Q: The target is a SnoaL-like domain-containing protein from Actinomycetes: MTTPLGQVQAFYTAARSADAVGLAKLLHPGFEAHTAPGMPCGAGGAFHGPDEALGRIWGAVYQEFETVPYPETWQETSDGTFVVTGHYRGTARSTGRAYEAEFVHLWRVADDKLSWLHQYTDTTRWNEALTPIERV

The starting binder is a nanobody: QLQLVESGGGLVQAGGSMRLSCAASGTILFYVTGWHRQAPGKQRELVAKIFFVGTKYDDSVKGRFTISRDNTKNTVYLQMNSLKVEDTAVYYCAASKSLKYEGLYWGQGTQVTVSS

Co-folded model of the target and the binder:
């Protein structure tokens, strides 16, 4: 039996294992995503439909970062929006720099699929990780 | 389990063009798919990969090669333009269930020979 919360939880399971197939199957055909504009790798802004979101957000991020989103708190609004807070933890592949970035994800679910995402995150942490440390 | 079969290789003159195809035995819609090549005496290296609208290319082929995919035919393509002798290699199709592009399924390869 699937539930709206179960589908949101499944996103984090798929993201933790970098499961491209599992992630793609969770998205509604009408999926809309809004990510923090300051995200690197072209992963910031508005994305329309699962194809754009999969390729330009998660494909791009996982190519450049070894990272996992760790959900910490879970809340649901009275109108059915799920609020998940937590931290991304990992390293940037190009620099080897470790980072930790706080996030808030707002999710909506329609027809047992993830239909909408709004991401807030500390983009400074993401961008700093991609910048090599200058040696002295 | 998933099987990949490359075709379209052969002999071509430098400056010419060639299109490789990779037919999959099942749906690859949600896979990260790509092309690799192995020149004689060298290690197999990534040429290009694609996941939905997202692509990545090796610097040596940027602007000359284009990866694309037809999900209704479960087929991945590599259009190779402005070919150089250095592009001579066996080209392999690959697919992964992982966004990290790990645990690859491999094709058997197709030879591309660029003559000058």
């Amino acid at each position: 039996m699937t539930t709206p919360l179960g589908q949101v939880q499944a996103f984090y399971t798929a993201a933790r294992s970098a499961d491209a197939v599992g992630l793609a199957k969770l998205l509604h055909p009408g999926f809309e995503a809004h990510t923090a504009p300051g995200m690197p790798c072209g992963a910031g802004g508005a994305f329309h439909g699962p194809d754009e979101a999969l390729g330009r957000i998660w494909g791009a991020v996982y190519q450049e970062f070894e990272t996992v989103p760790y959900p910490e708190t879970w809340q649901e609004t009275s109108d059915g929006t799920f609020v998940v807070t937590g931290h991304y933890r990992g390293t940037a592949r190009s620099t080897g720099r470790a980072y930790e970035a706080e996030f808030v994800h707002l999710w909506r679910v329609a027809d047992d699929k993830l239909s909408w995402l709004h991401q807030y995150t500390d983009t400074t942490r993401w961008n700093e990780a991609l910048t090599p440390i200058e040696r002295v | 389990q998933l099987q990949l079969v490359e075709s379209g290789g052969g002999l071509v003159q430098a400056g010419g063009s060639m299109r490789l195809s990779c037919a999959a035995s099942g749906t690859i819609l949600f896979y990260v798919t790509g092309w690799h090549r192995q020149a004689p005496g060298k290690q197999r290296e990534l040429v290009a990969k694609i996941f939905f609208v997202g692509t990545k290319y090796d610097d040596s082929v940027k602007g000359r090669f284009t990866i694309s995919r037809d999900n209704t035919k479960n087929t991945v393509y590599l259009q190779m333009n402005s070919l150089k002798v250095e592009d001579t290699a066996v080209y392999y199709c690959a697919a992964s269930k992982s966004l990290k592009y790990e645990g690859l399924y491999w094709g058997q390869g197709t030879q591309v020979t660029v003559s000058s």

Where does it sit?

A: The structures and binding outcomes here are all computed, not measured. Numbering runs sequentially along each chain, without an antibody scheme. The site is mostly helical, with the target's nonpolar Ala20, Val21, Ala24, Leu54 and Tyr62 alongside its charged Asp51, Arg56 and Glu66. All three of the binder's CDR loops reach it.

Q: True or false: with arginine in place of Lys100 in CDR3, the binder holds the target less well.

A: False; it is predicted to bind better. Lysine lies against the target's Ala18 and forms a salt bridge with Glu66. Arginine keeps both contacts and adds a hydrogen bond to the backbone of target Arg16, which may outweigh repulsion from target Arg93 nearby. This mutation is carried forward.

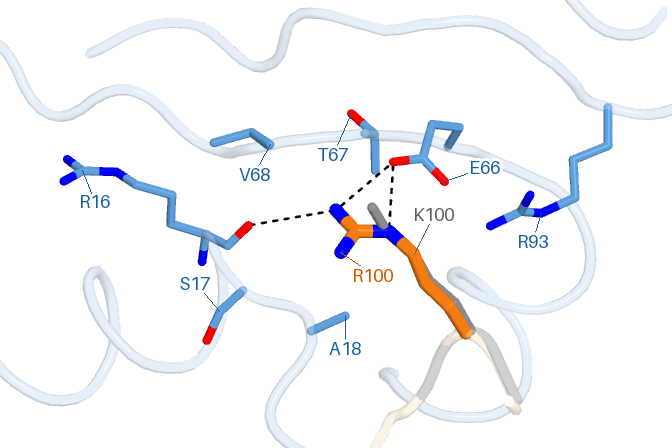
Arginine (orange) in place of Lys100 (gray), with target Arg16, Ala18, Glu66 and Arg93 (blue). Only one of the repeated predictions is pictured each time, with dashes for its possible hydrogen bonds; the text goes by what most predictions agree on, which may be fewer bonds.

Q: What would you anticipate from aspartate in place of Val53 in CDR2?

A: A large decline in predicted binding. Valine rests against the target's Asp51 and Arg56, while the mutant cannot be placed reliably. In this sequence, an acid near Asp51 may be unfavorable, but there are no contacts to confirm that.

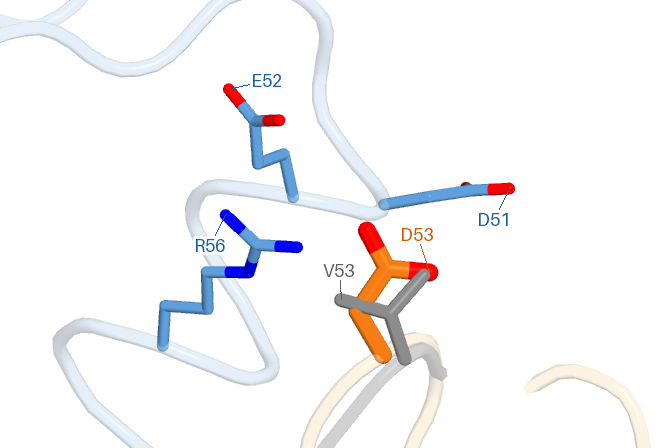
Aspartate in place of Val53, with target Asp51, Glu52 and Arg56.

Q: Does alanine in place of Lys56 in CDR2 leave the target more firmly bound?

A: No, less firmly, by prediction. Lysine meets the target's Gln63 and pairs with Glu64, whereas alanine only grazes Gln63. The binder's Glu102 also ends up near target Glu66, so a poorer balance of charges is a likely cause.

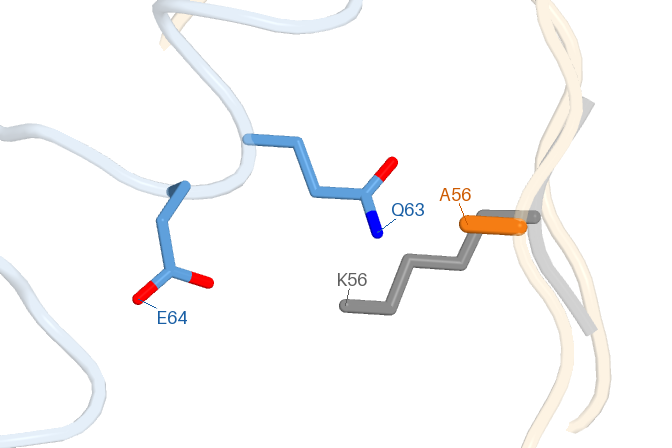
Alanine in place of Lys56, with target Gln63 and Glu64.

Q: Would a mutant with tyrosine in place of Phe30 in CDR1 outcompete the best design so far?

A: Plausibly yes; its predicted binding is better. Phenylalanine touches the target's Val21, Ala24 and Lys25. Tyrosine trades Lys25 for Leu54 and hydrogen-bonds to Asp51, so its hydroxyl seems to add a polar anchor while the ring covers nonpolar surface. It is kept alongside Arg100.

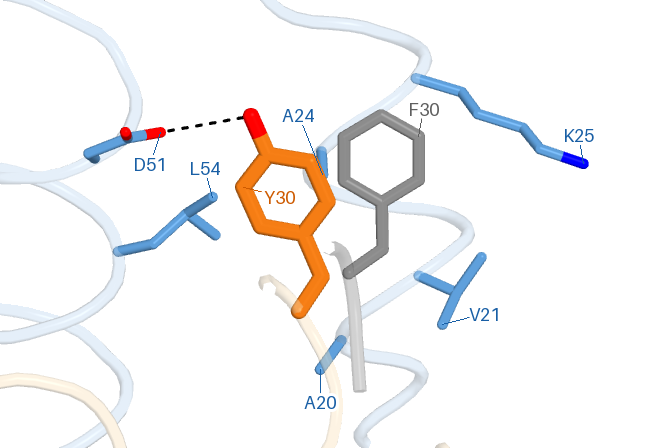
Tyrosine in place of Phe30, with target Val21, Ala24, Asp51 and Leu54.

Q: Can I order tyrosine in place of Phe52, glycine in place of Ser98 and phenylalanine in place of Leu99 together without losing binding?

A: No, binding is expected to drop sharply. In CDR2, residue 52 keeps target Asp51 but exchanges Gly55 for Leu54. In CDR3, residue 98 remains peripheral, while Phe99 adds target Asp19, Leu23 and Gly59 to leucine's contacts. The binder's Tyr30, however, loses its hydrogen bond. Extra bulk may shift the fit, though no single mutation can be blamed.

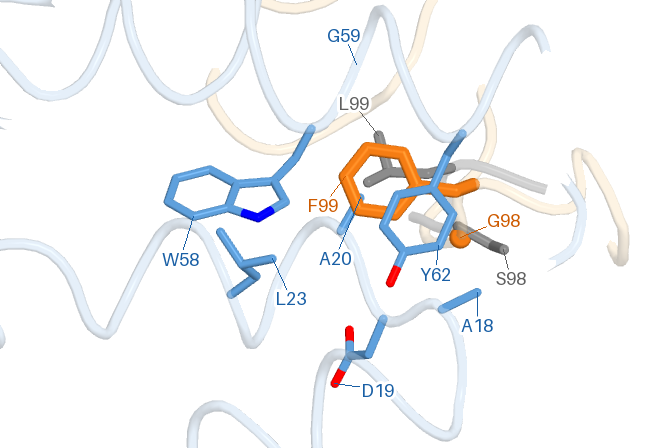
Phenylalanine in place of Leu99 and glycine in place of Ser98, with target Ala18, Ala20, Trp58 and Tyr62.

Q: True or false: asparagine in place of Leu99 weakens binding.

A: True, and the predicted loss is large. Leucine nestles among the target's Ala18, Ala20, Trp58 and Tyr62, with a backbone hydrogen bond to Ala18. No dependable bound arrangement emerges for the mutant. Asparagine is similar in size, but its polar amide probably suits this hydrophobic patch poorly.

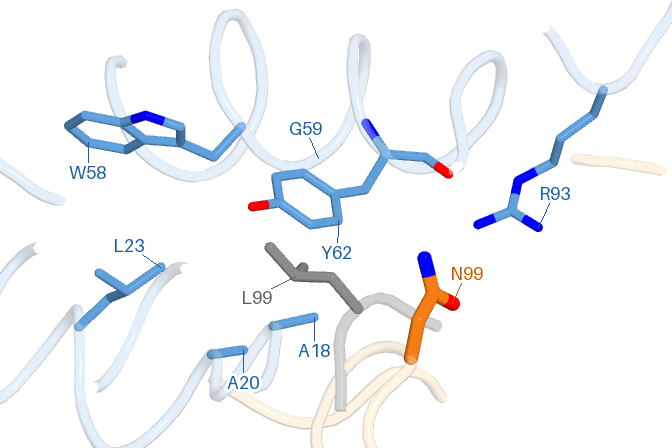
Asparagine in place of Leu99, overlaid on the earlier design's pose, with target Ala20, Trp58 and Tyr62.

Q: What should I expect from tryptophan in place of Lys97 in CDR3?

A: A decline in computed binding. The backbone hydrogen bond to target Ala20 survives, but the side chain moves from target Val21 to Asp19. The binder's Tyr30 also loses its hydrogen bond and its contact with target Leu54, suggesting that the large ring disturbs the wider fit.

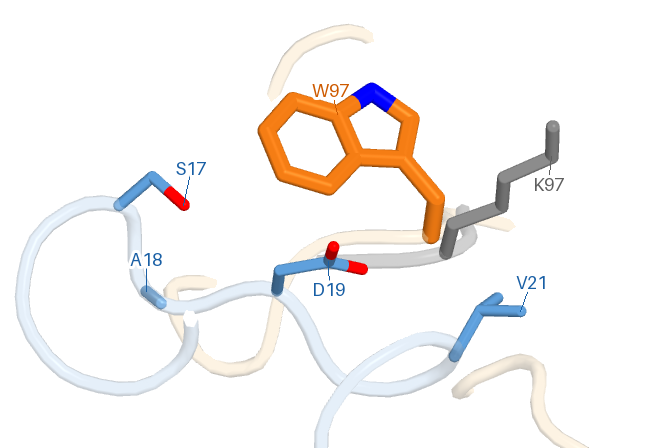
Tryptophan in place of Lys97, with target Asp19 and Val21.

Q: I'm curious whether threonine in place of Arg100 gives a firmer hold.

A: No, the modelled hold is weaker. In the best design so far, arginine pairs with the target's Glu66 and hydrogen-bonds to the backbones of Arg16 and Ser17. Short, uncharged threonine does neither and only skims the surface, which probably explains the loss.

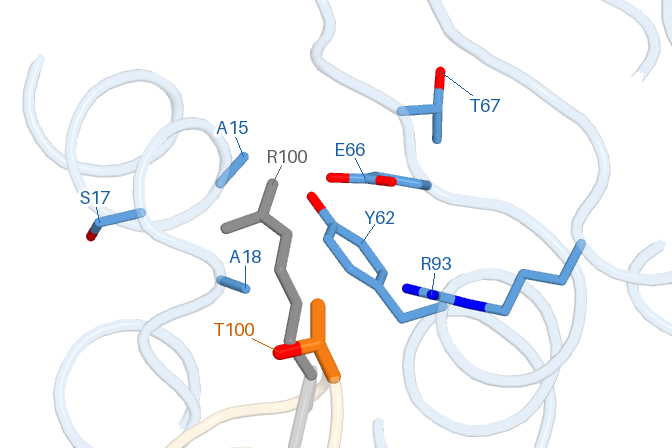
Threonine in place of Arg100, with target Ser17, Ala18, Tyr62 and Glu66.

Q: Would leucine in place of Phe52 beat the best design so far?

A: Probably not; they are predicted to be evenly matched. Leucine preserves the contacts with the target's Asp51 and Gly55 and adds Leu54, although hydrogen bonds to target Gln63 and Ser17 are lost elsewhere. An aromatic ring seems unnecessary here, but the mutation is not carried forward.

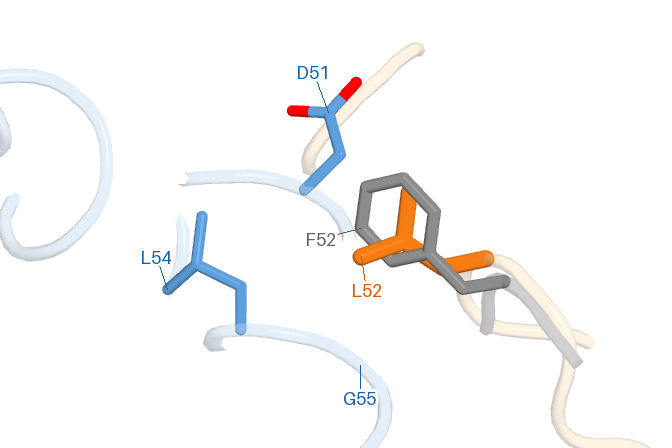
Leucine in place of Phe52, with target Asp51, Leu54 and Gly55.

Q: Can I use aspartate in place of Ser98 without worrying about binding?

A: No, binding is predicted to fall. Both residues merely brush the target's Ser17 and Ala18, so local contacts explain little. The cost may be indirect: binder Tyr30 loses its hydrogen bond, and binder Glu102 approaches the like-charged target Glu66.

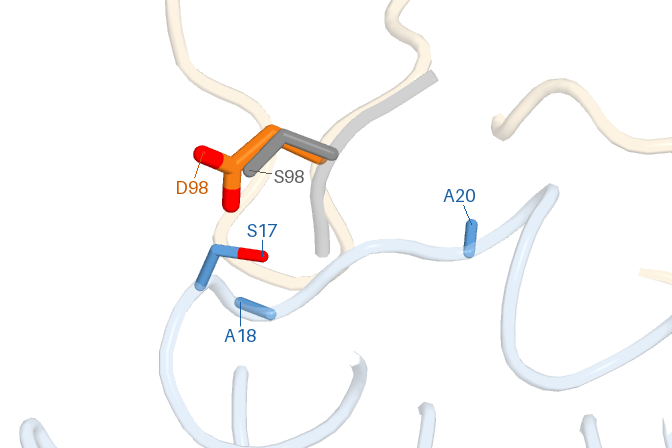
Aspartate in place of Ser98, with target Ser17, Ala18 and Ala20.

Q: True or false: combining leucine in place of Phe52, alanine in place of Lys56 and aspartate in place of Ser98 reduces binding.

A: True, according to the prediction. Leucine again adds target Leu54, Ala56 gives up lysine's faint contact with target Gln63, and Asp98 stays marginal. The alanine and aspartate each fare worse alone, making them likelier causes than the leucine.

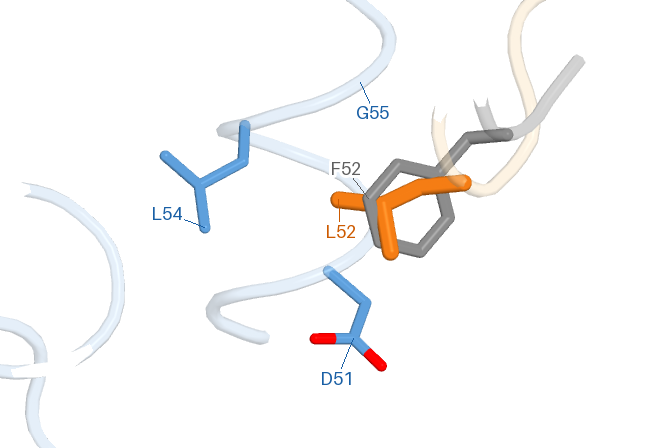
Leucine in place of Phe52 in the combined mutant, with target Asp51, Leu54 and Gly55.

Q: What outcome would you anticipate for tryptophan in place of Tyr30?

A: A steep decline in modelled binding. Tryptophan touches the target's Val21, Ala24 and Lys25, as phenylalanine does, and lacks tyrosine's hydrogen bond to Asp51. The binder's Phe51 and Phe52 also lose contact with target Gly55, so the larger ring may displace CDR2.

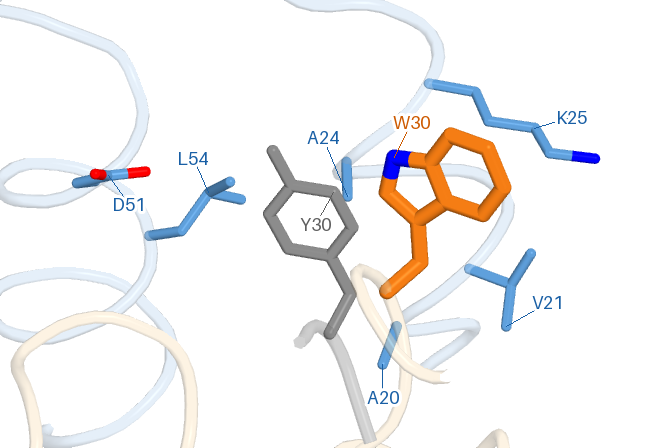
Tryptophan in place of Tyr30, with target Val21, Ala24, Lys25 and Asp51.

Q: Is the target bound more firmly with valine in place of Thr55 in CDR2?

A: No, it is expected to be bound less firmly. Threonine's backbone hydrogen-bonds to target Gln63, while valine makes no lasting contact. The two are similar in shape, so replacing the hydroxyl with a methyl may alter how that backbone sits.

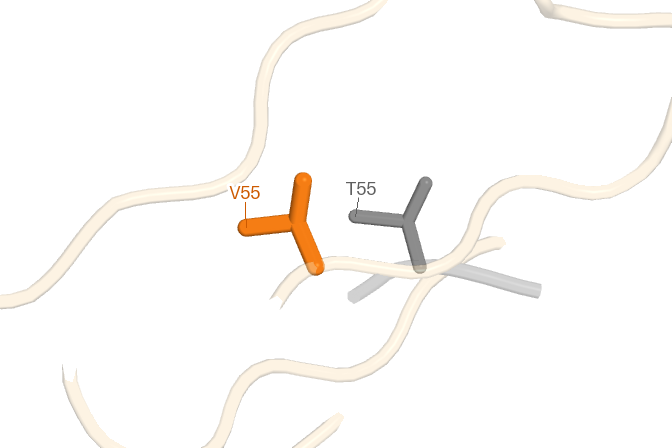
Valine in place of Thr55, with no target residue near enough to be drawn.

Q: Would a mutant with arginine in place of Leu29, valine in place of Phe52 and aspartate in place of Val53 outcompete the best design so far?

A: Plausibly it would; predicted binding improves, and all three mutations are kept. In CDR1, Leu29 hardly reaches target Asp51, but arginine forms a salt bridge with it. Val52 retains the contacts with target Asp51 and Gly55, and Asp53 turns simple packing against target Arg56 into a salt bridge.

That same aspartate fares far worse alone in the earlier design, so context matters. Arg29 may offset the local negative charge, or Val52 or Tyr30 may change the fit, but their contributions cannot be separated.

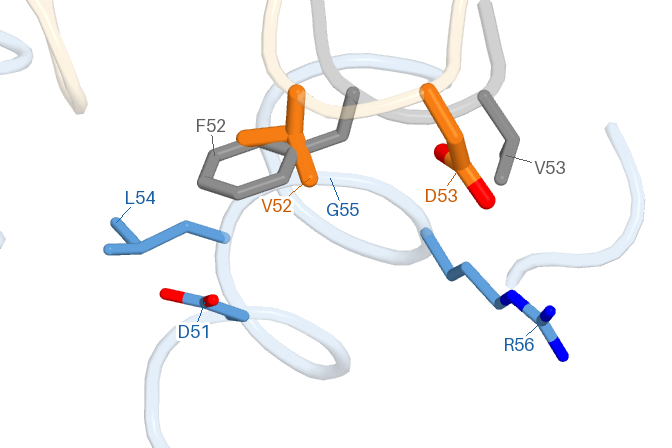
Valine in place of Phe52 and aspartate in place of Val53, with target Asp51, Gly55 and Arg56.

Q: Can I order aspartate in place of Tyr30 without risking binding?

A: No, a large drop is predicted. Tyrosine covers the target's Ala24 and Leu54 and hydrogen-bonds to Asp51, whereas the mutant has no convincing placement. Aspartate probably sacrifices the ring's packing and brings two acids together. Tyr30 stays.

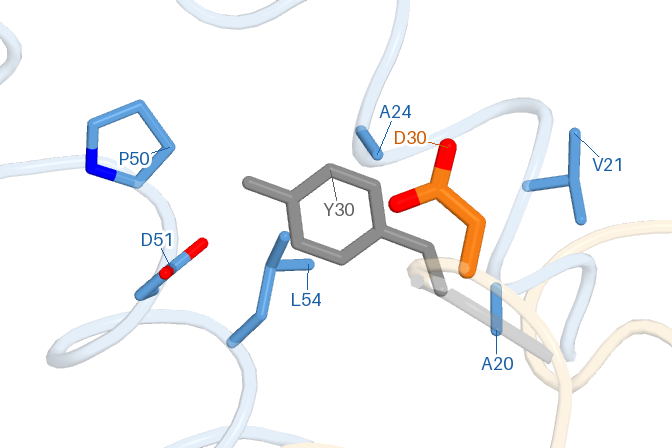
Aspartate in place of Tyr30, overlaid on the earlier design's pose, with target Ala24, Asp51 and Leu54.

Q: Which design ranks highest overall?

A: The one carrying Arg29, Tyr30, Val52, Asp53 and Arg100, which has a confidently modelled interface and is predicted to bind far better than the start: QLQLVESGGGLVQAGGSMRLSCAASGTIRYYVTGWHRQAPGKQRELVAKIFVDGTKYDDSVKGRFTISRDNTKNTVYLQMNSLKVEDTAVYYCAASKSLRYEGLYWGQGTQVTVSS

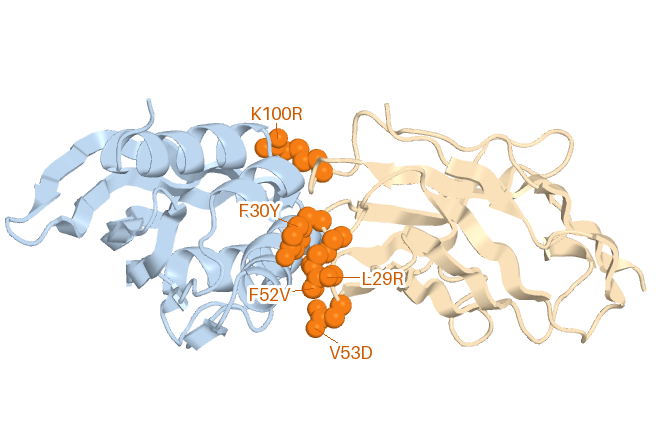
The final complex, with the target pale blue, the binder pale orange and side chains that differ from the start as orange spheres.

Q: What does this target want from a binder?

A: The predictions favor a closely fitted hydrophobic center. Binder position 30 suits tyrosine, whose ring meets target Ala24 and Leu54 while it hydrogen-bonds to Asp51. Binder Phe51 covers target Ala20, Leu54, Gly55 and Gly59, and binder Leu99 fits against target Trp58 and Tyr62. Backbone hydrogen bonds from binder positions 97 and 99 secure CDR3, while position 52 tolerates smaller nonpolar side chains.

Around that center, they favor matched charges: binder Arg100 with target Glu66 and, as a set with Val52, binder Arg29 and Asp53 with target Asp51 and Arg56. They also favor retaining the binder's Thr55 and Lys56. They argue against tryptophan at 30 or 97, aspartate at 30 or 98, asparagine at 99, a short neutral residue like threonine at 100, and aspartate at 53 without its accompanying mutations.